Researcher: The target is a DUF721 domain-containing protein from Planctomycetota, possibly one domain of it. The binder is a nanobody, numbered sequentially along its chain.
Target sequence: MNRPSDPPKPRVQSIGSLVGQLISRRGYAQIAATDRFHEAIAAAVGKDLAAEVTVGKLNRGVLKVFAKDSVTIQELTFQKRSIIKQIGKQVPDAKISDIRFAVLTRS
Starting nanobody: EVQLVESGGGLVQPGGSLRLSCAASGGTISSFFIGWFRQAPGKEREFVAAIRVSVGRIAYADSVKGRFTISADNSKNTAYLQMNSLKPEDTAVYYCAKASGNTIDDWGQGTLVTVSS

Predicted starting complex, target first:
Amino acid sequence: MNRPSDPPKPRVQSIGSLVGQLISRRGYAQIAATDRFHEAIAAAVGKDLAAEVTVGKLNRGVLKVFAKDSVTIQELTFQKRSIIKQIGKQVPDAKISDIRFAVLTRS
Amino acid sequence: EVQLVESGGGLVQPGGSLRLSCAASGGTISSFFIGWFRQAPGKEREFVAAIRVSVGRIAYADSVKGRFTISADNSKNTAYLQMNSLKPEDTAVYYCAKASGNTIDDWGQGTLVTVSS
């Protein structure tokens, strides 16, 4: 629908206006937080292991993190406290208290 | 139920070496991740190293990479932590631990390592 034409808009608009802008900001904020969680995981456990996980939702202080298999979950479980500490440094507003690991069964 | 008993702690000078052992009973160490945590006075318990022999996976904390080596001997049902180039910052009670799923199920009683000149 709505394409920014040429005005000096900071960035692309919403498109539908206020509702579109709110949705875009909310989506952008979630993507940015997910990226920061993943970066914190990589800083805590190394980029090779972090490449085997997918960050899920944060709900009531518990971050869901998906891994390829149960062996990876066990390895991450040893480092859970380190990951939580690193997230607290890099994403302090998230107020993470725990991480729950699960196997990524598909997509 | 798996029982874990650590041994090998002691007093060592900076730059020295020490090998910790974690003997397991009630389960086969090749069947789970087994590893080491440490807790220095006034600090939280932190991860050091872990191994799962059956799949050849090893993990180390950044602070010990290149200095510590974790290994296991299935015939003795024992995991080892070889600690080289020890620093005063490595002073802590070292705990052996076993993971199961999302939890650390079993802990040893701990063995004290003091690195001091």
How does the starting design sit?

Modeller: It lies mainly against target helices, with Phe78 of the target at the centre. The binder's Phe37, Phe47, Ala50, Ala99 and Ile104 all contact that ring, as does Phe33 in CDR1, which also reaches Val71, Gln74 and Glu75. In CDR2, Arg57 forms salt bridges with target Glu52 and Glu75 and a hydrogen bond to Thr72, while Arg52 hydrogen-bonds to Gln74. In CDR3, Asn102 meets the strand residue Phe101. These structures, and the effects of every change, are computed from modelled interfaces, not measured by experiment.

Researcher: Start in CDR3 with T103L. Thr103 only grazes target Thr77. What does leucine do?

Modeller: Predicted affinity stays about the same, so the best design so far keeps Thr103. Leu103 makes the same slight contact with Thr77. The side chain probably matters little here because it has so little to touch.

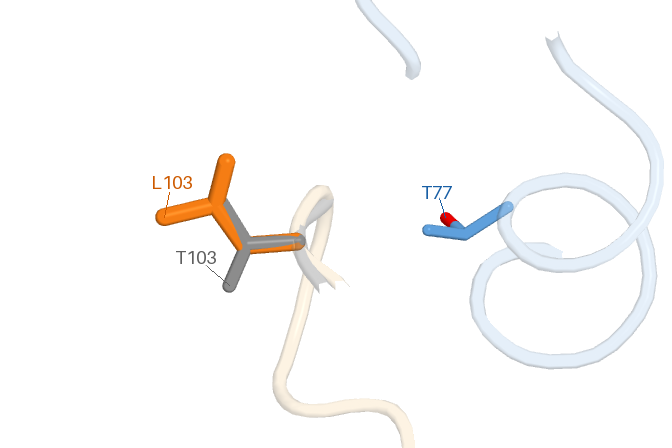
T103L beside target Thr77, with the old side chain in gray, the new one in orange and the target in blue. In every panel, a dashed line is a polar contact in that particular model; a bond that most other predictions lack is treated as absent in the text.

Researcher: Next is A50K, in CDR2. Ala50 is a small residue resting against target Phe78. How does lysine fare?

Modeller: The variant is expected to be a much weaker binder, and Ala50 stays. The model no longer settles on a reliable placement, so no new contacts can be read. A long, charged chain is likely a poor match for a spot where a small one meets an aromatic ring.

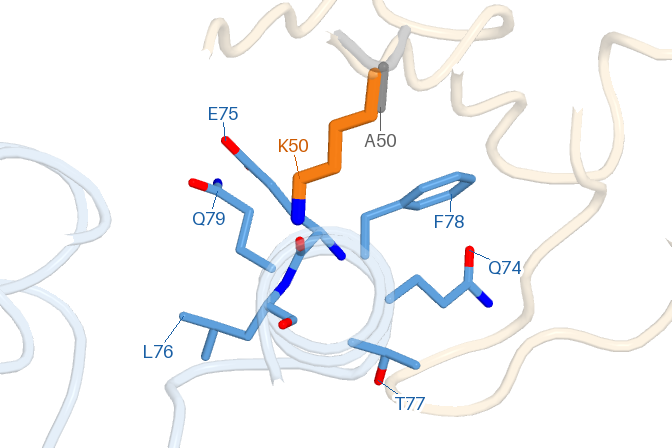
A50K laid onto the earlier design's pose, with target Gln74, Glu75, Leu76, Thr77, Phe78 and Gln79.

Researcher: Then R57I. Arg57 holds the salt bridges to Glu52 and Glu75 and the hydrogen bond to Thr72. What happens with isoleucine?

Modeller: The modelled interaction gets far weaker, and arginine is retained. Again there is no dependable pose to describe. Isoleucine has no charge to offer the two glutamates, which probably accounts for much of the loss.

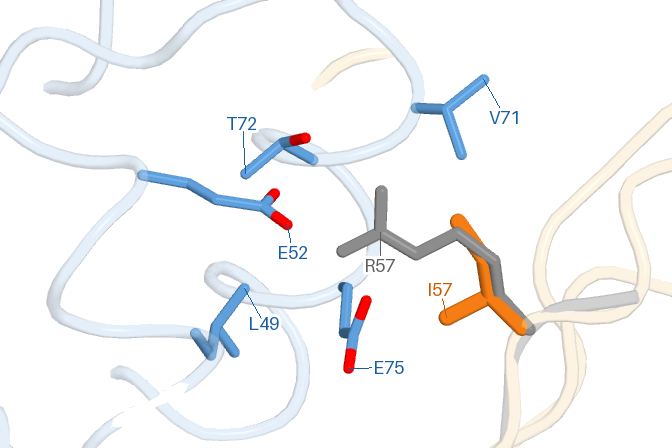
R57I laid onto the earlier design's pose, with target Leu49, Glu52, Val71, Thr72 and Glu75.

Researcher: Back in CDR3, A99Y. Ala99 packs against target Gln74 and Phe78. Does a large aromatic residue suit that place?

Modeller: Tyrosine ranks far lower here, so Ala99 remains. The predicted placement is too uncertain to give contacts. The likely problem is size: tyrosine is much bulkier than the alanine that nestles there.

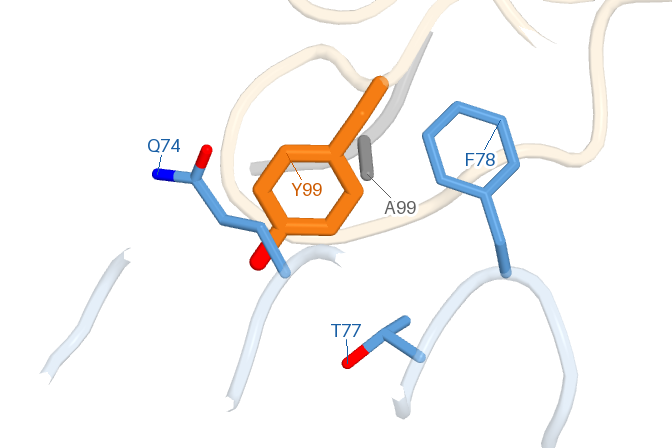
A99Y near target Gln74, Thr77 and Phe78.

Researcher: What about G35P in CDR1? Gly35 makes only a marginal contact with target Phe78.

Modeller: Predicted affinity decreases sharply, and the change is not kept. The pose is unreliable once more. Proline adds bulk and restricts the backbone, and either could disturb the loop.

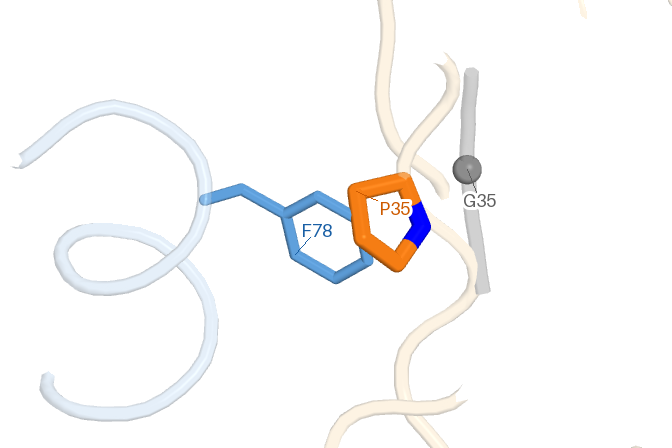
G35P laid onto the earlier design's pose, with target Phe78.

Researcher: Return to Arg57, this time with R57A. The starting contacts are the same: Glu52, Glu75 and Thr72. What is the effect of alanine?

Modeller: It is predicted to bind much more weakly, so Arg57 stays in the best design so far. No trustworthy contacts come out of the model. Like isoleucine, alanine lacks the positive charge that faces the glutamates.

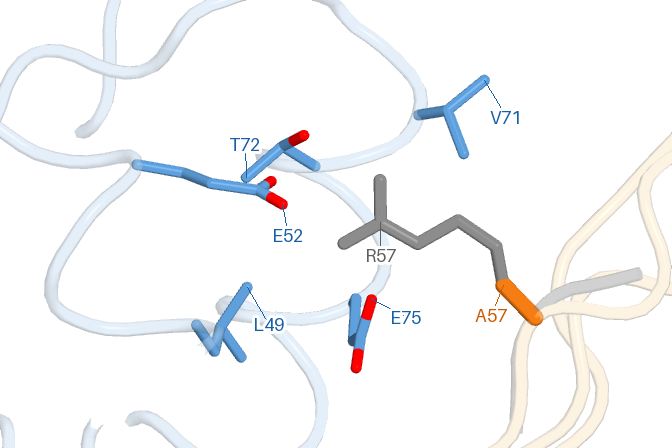
R57A laid onto the earlier design's pose, with target Leu49, Glu52, Val71, Thr72 and Glu75.

Researcher: And T103P, at the position that brushes Thr77?

Modeller: This variant ranks lower, and Thr103 is kept. The model is unsure where the binder sits. Since leucine is tolerated here, the trouble is probably proline's effect on the backbone, not the loss of threonine's side chain.

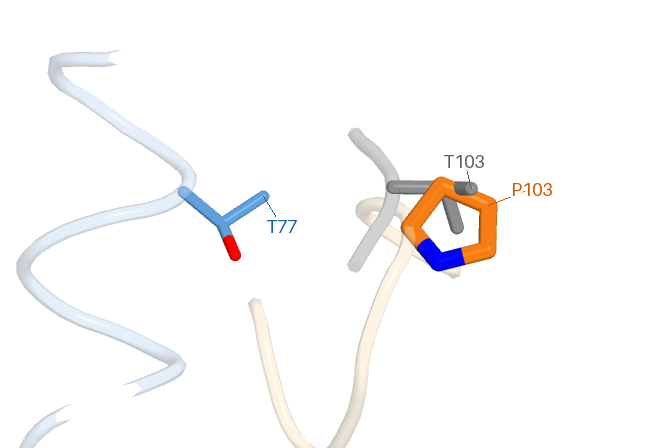
T103P near target Thr77.

Researcher: Consider I104D. Ile104 packs against target Thr77 and Phe78. What follows from putting an acid there?

Modeller: The modelled interaction becomes much weaker, and isoleucine stays. There is no confident placement from which to read Asp104's contacts. A charged side chain is likely a poor replacement for a greasy one beside an aromatic ring.

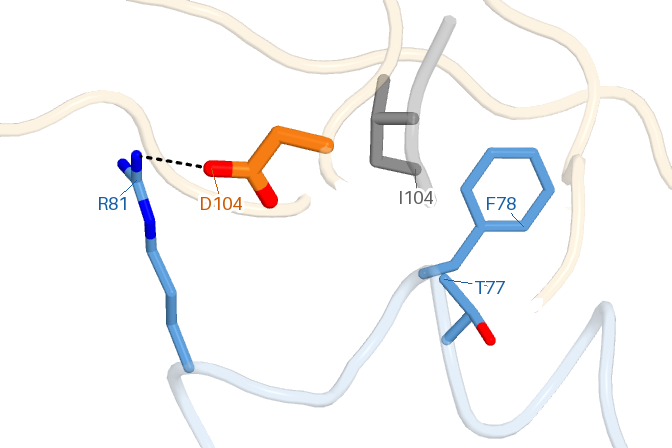
I104D near target Thr77, Phe78 and Arg81.

Researcher: G35D puts an acid at the other sensitive glycine position, by Phe78. Does it behave like proline?

Modeller: Yes, it is expected to be a far weaker binder, and Gly35 remains. The pose is again unresolved. Proline and aspartate differ in chemistry but both add a side chain, so limited room is a plausible shared cause.

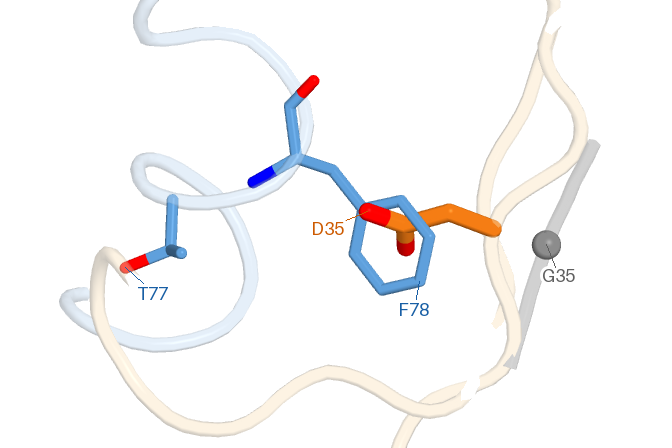
G35D laid onto the earlier design's pose, with target Thr77 and Phe78.

Researcher: One more at Arg57: R57S. Serine is small but polar, and it replaces the partner of Glu52, Glu75 and Thr72.

Modeller: Predicted affinity falls heavily, so the arginine is still carried forward. No reliable contacts can be given. Polarity alone does not seem to be enough; serine, like alanine and isoleucine, brings no positive charge.

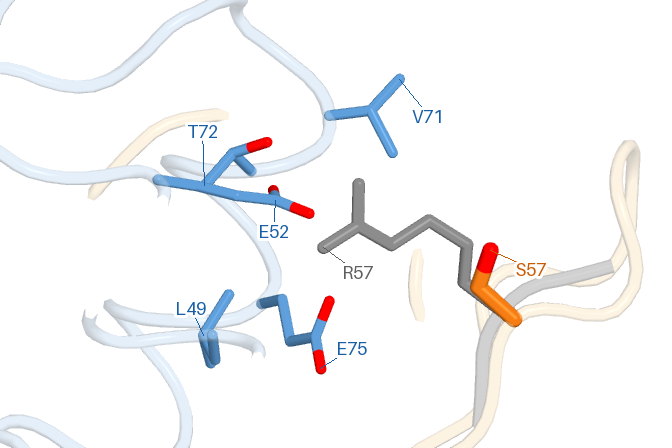
R57S laid onto the earlier design's pose, with target Leu49, Glu52, Val71, Thr72 and Glu75.

Researcher: T103R, then, a long charged residue where threonine skims Thr77.

Modeller: It ranks level with the best design so far, which is left unchanged. Arg103 also does no more than skim Thr77, so the added length and charge appear to find no useful partner.

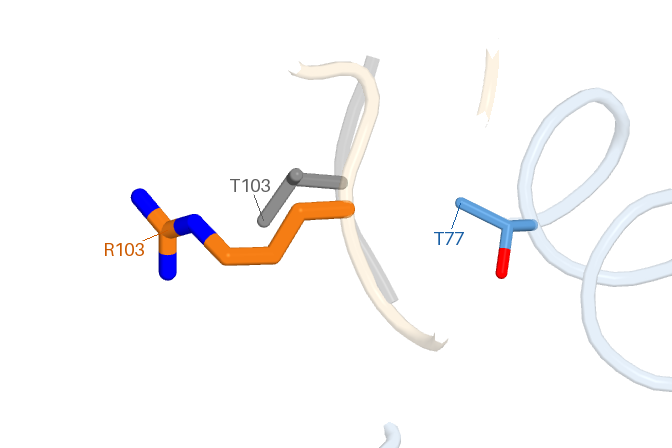
T103R near target Thr77.

Researcher: K98T is also in CDR3. Lys98 has only a faint contact with target Phe78. What does threonine do?

Modeller: Predicted affinity increases, and Thr98 is carried forward. Its contact with Phe78 is just as faint as the lysine's, so the contacts do not explain the gain.

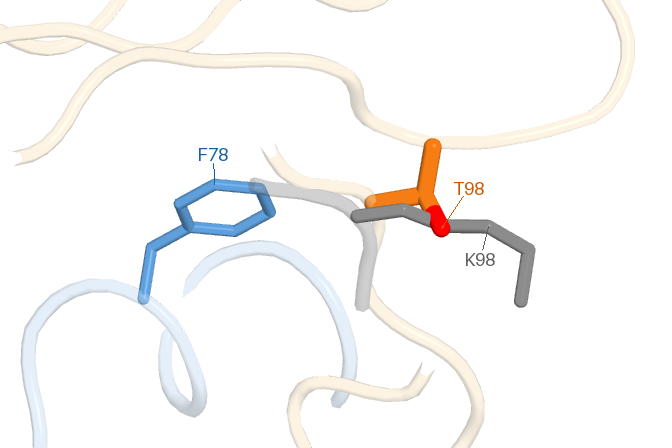
K98T near target Phe78.

Researcher: With Thr98 in place, take N102D. Asn102 packs on target Phe101, its side chain hydrogen-bonds to that residue's backbone, and its own backbone hydrogen-bonds to Lys80.

Modeller: The variant is predicted to bind more tightly, and Asp102 joins the best design so far. It keeps all those contacts and adds a salt bridge with target Arg100, a likely reason for the gain. Elsewhere, the backbone of Ser100 gains a hydrogen bond to Gln74, though Arg57 now lies near the like-charged Lys68.

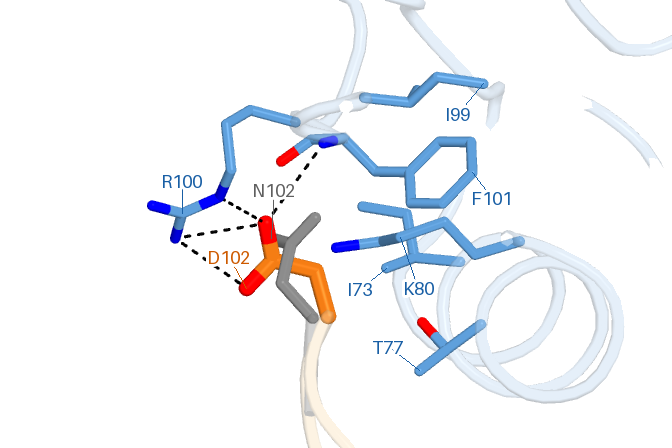
N102D with target Ile73, Thr77, Lys80, Ile99, Arg100 and Phe101.

Researcher: Now D102G, which takes away the side chain that meets Arg100 and Phe101. How much is lost?

Modeller: A great deal: the variant ranks far lower, and Asp102 is retained. The model offers no dependable pose. Glycine can supply neither the negative charge nor the side-chain hydrogen bond, which fits the drop.

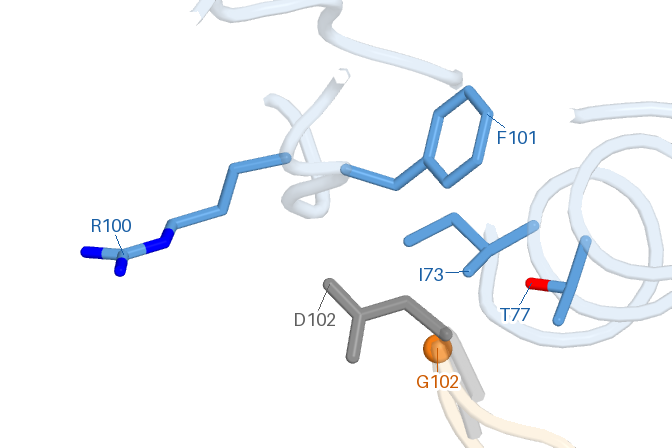
D102G with target Ile73, Thr77, Arg100 and Phe101.

Researcher: Next door is G101F. The binder's Gly101 uses its backbone to hydrogen-bond to target Thr77. What does a phenylalanine side chain add?

Modeller: It adds contacts, yet the modelled interaction gets weaker, so Gly101 stays. The new Phe101 of the binder packs on target Ser70 and Ile73, keeps the bond to Thr77 and gains a backbone one with Gln74. Meanwhile Val55 loses Val71, and the backbone bonds from Ser100 to Gln74 and Asp102 to Lys80 disappear. The bulky ring probably costs more in its surroundings than it earns.

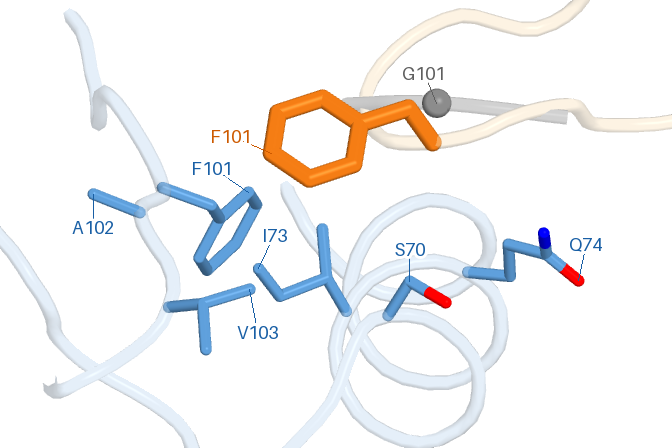
G101F with target Ser70, Ile73, Gln74, Phe101, Ala102 and Val103.

Researcher: F33P alters one of the large CDR1 contacts. Phe33 covers target Val71, Gln74, Glu75 and Phe78. Can proline stand in for it?

Modeller: It ranks far higher, and Pro33 is carried forward. Proline still packs on Gln74, Glu75 and Phe78. Around it, Arg52 exchanges its hydrogen bond to Gln74 for one to Thr72 and now packs on Val71 and Glu75. Val55 loses Val71, and Arg57 is no longer close to Lys68. The smaller side chain may give Arg52 room to settle, though the contacts cannot prove it.

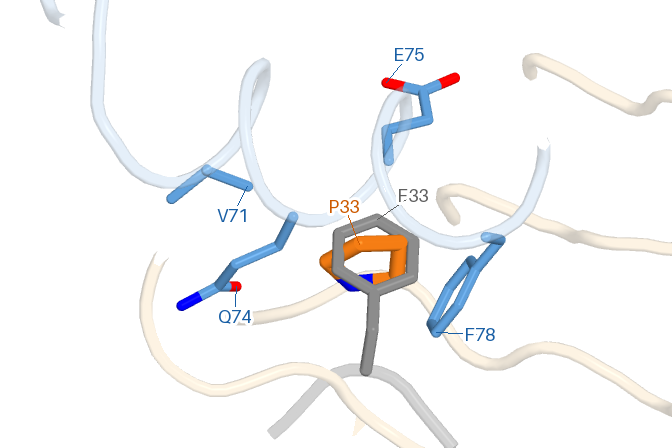
F33P with target Val71, Gln74, Glu75 and Phe78.

Researcher: T98K restores the starting lysine, now alongside Pro33 and Asp102. Thr98 merely grazes Phe78. Does the lysine matter in this setting?

Modeller: Predicted affinity increases, so Lys98 returns to the best design so far. It lightly touches Gln74 as well as Phe78, too little to explain the result. Each swap at this position is favored in its own background, so the preference seems to depend on the rest of the design.

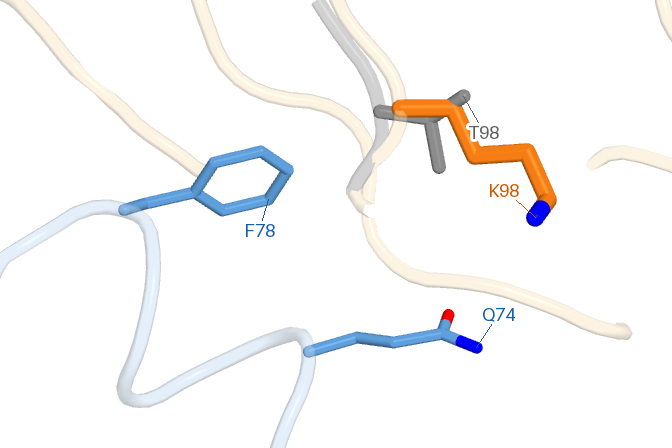
T98K near target Gln74 and Phe78.

Researcher: R52Y comes next. Arg52 now packs on target Val71 and Glu75, hydrogen-bonds to Thr72 and forms a salt bridge with Glu75.

Modeller: Tyrosine is expected to be a weaker binder, and Arg52 stays. Tyr52 still packs on Val71 and Glu75 but loses the hydrogen bond and the salt bridge. Without a positive charge it cannot pair with the glutamate, a likely reason for the decline.

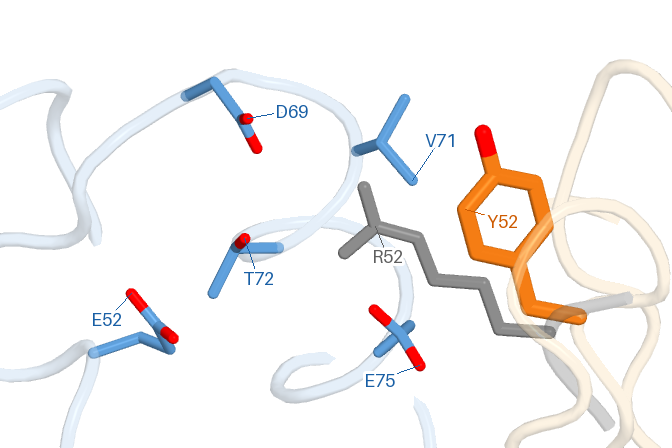
R52Y with target Glu52, Asp69, Val71, Thr72 and Glu75.

Researcher: And P33T? Pro33 packs on Val71, Gln74, Glu75 and Phe78. Is another small residue equivalent?

Modeller: No, the variant is predicted to bind far more weakly, and Pro33 is kept. Thr33 still packs on Gln74, Glu75 and Phe78, and its backbone hydrogen-bonds to Gln74. Arg52 even gains salt bridges with Glu52 and Asp69, and Ala59 packs on Gln79. The contacts therefore do not explain the loss; proline's stiffness may matter.

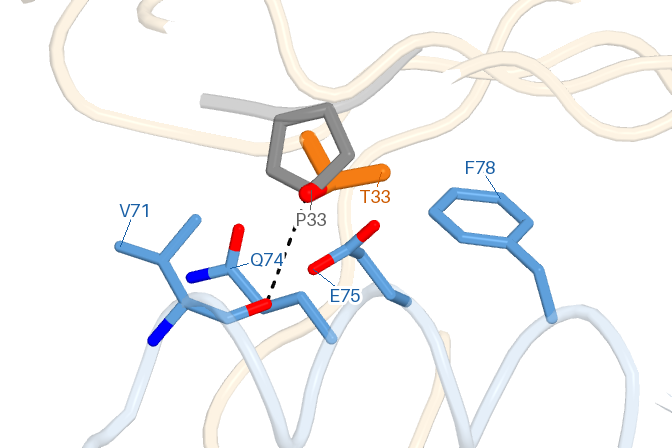
P33T with target Val71, Gln74, Glu75 and Phe78.

Researcher: Which design stands as the overall best?

Modeller: The one with Pro33 and Asp102, its only differences from the start, since Lys98 is back. It ranks far higher than the starting design, with a confident predicted interface.
Final nanobody: EVQLVESGGGLVQPGGSLRLSCAASGGTISSFPIGWFRQAPGKEREFVAAIRVSVGRIAYADSVKGRFTISADNSKNTAYLQMNSLKPEDTAVYYCAKASGDTIDDWGQGTLVTVSS

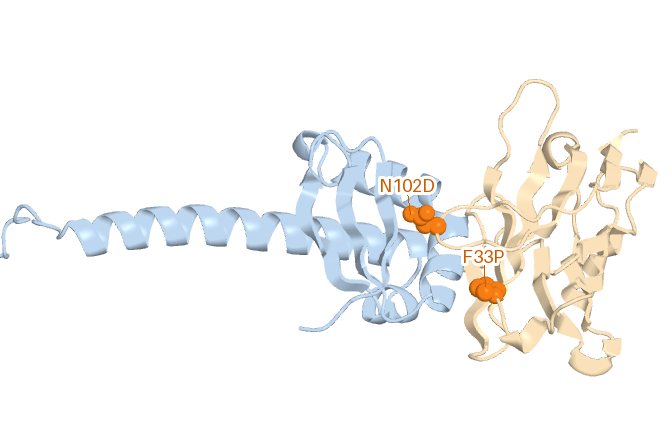
The whole final complex, with the target in pale blue, the binder in pale orange and the side chains that differ from the start as orange spheres.

Researcher: So what does this target want from a binder?

Modeller: The predictions favor three things. First, a snug, mostly nonpolar surface around target Phe78: Ile104 should stay greasy, Ala50 and Ala99 small, and Gly35 without a side chain. Lysine at 50, tyrosine at 99 and aspartate at 104 are all strongly disfavored.

Second, matched charges. Arg57 should remain arginine to face Glu52 and Glu75, as three uncharged replacements all do much worse. Arg52 is preferred over tyrosine near Glu75. On the other side, Asp102 suits Arg100 and the backbone of Phe101, with asparagine ranking lower and glycine much lower.

Third, well-behaved loops. Proline is favored at 33 over both phenylalanine and threonine, but disfavored at 35 and 103. Gly101 is better left small. Position 103 accepts leucine or arginine without benefit, and position 98 gives no fixed rule. More contacts do not guarantee a better prediction, as G101F and P33T both show.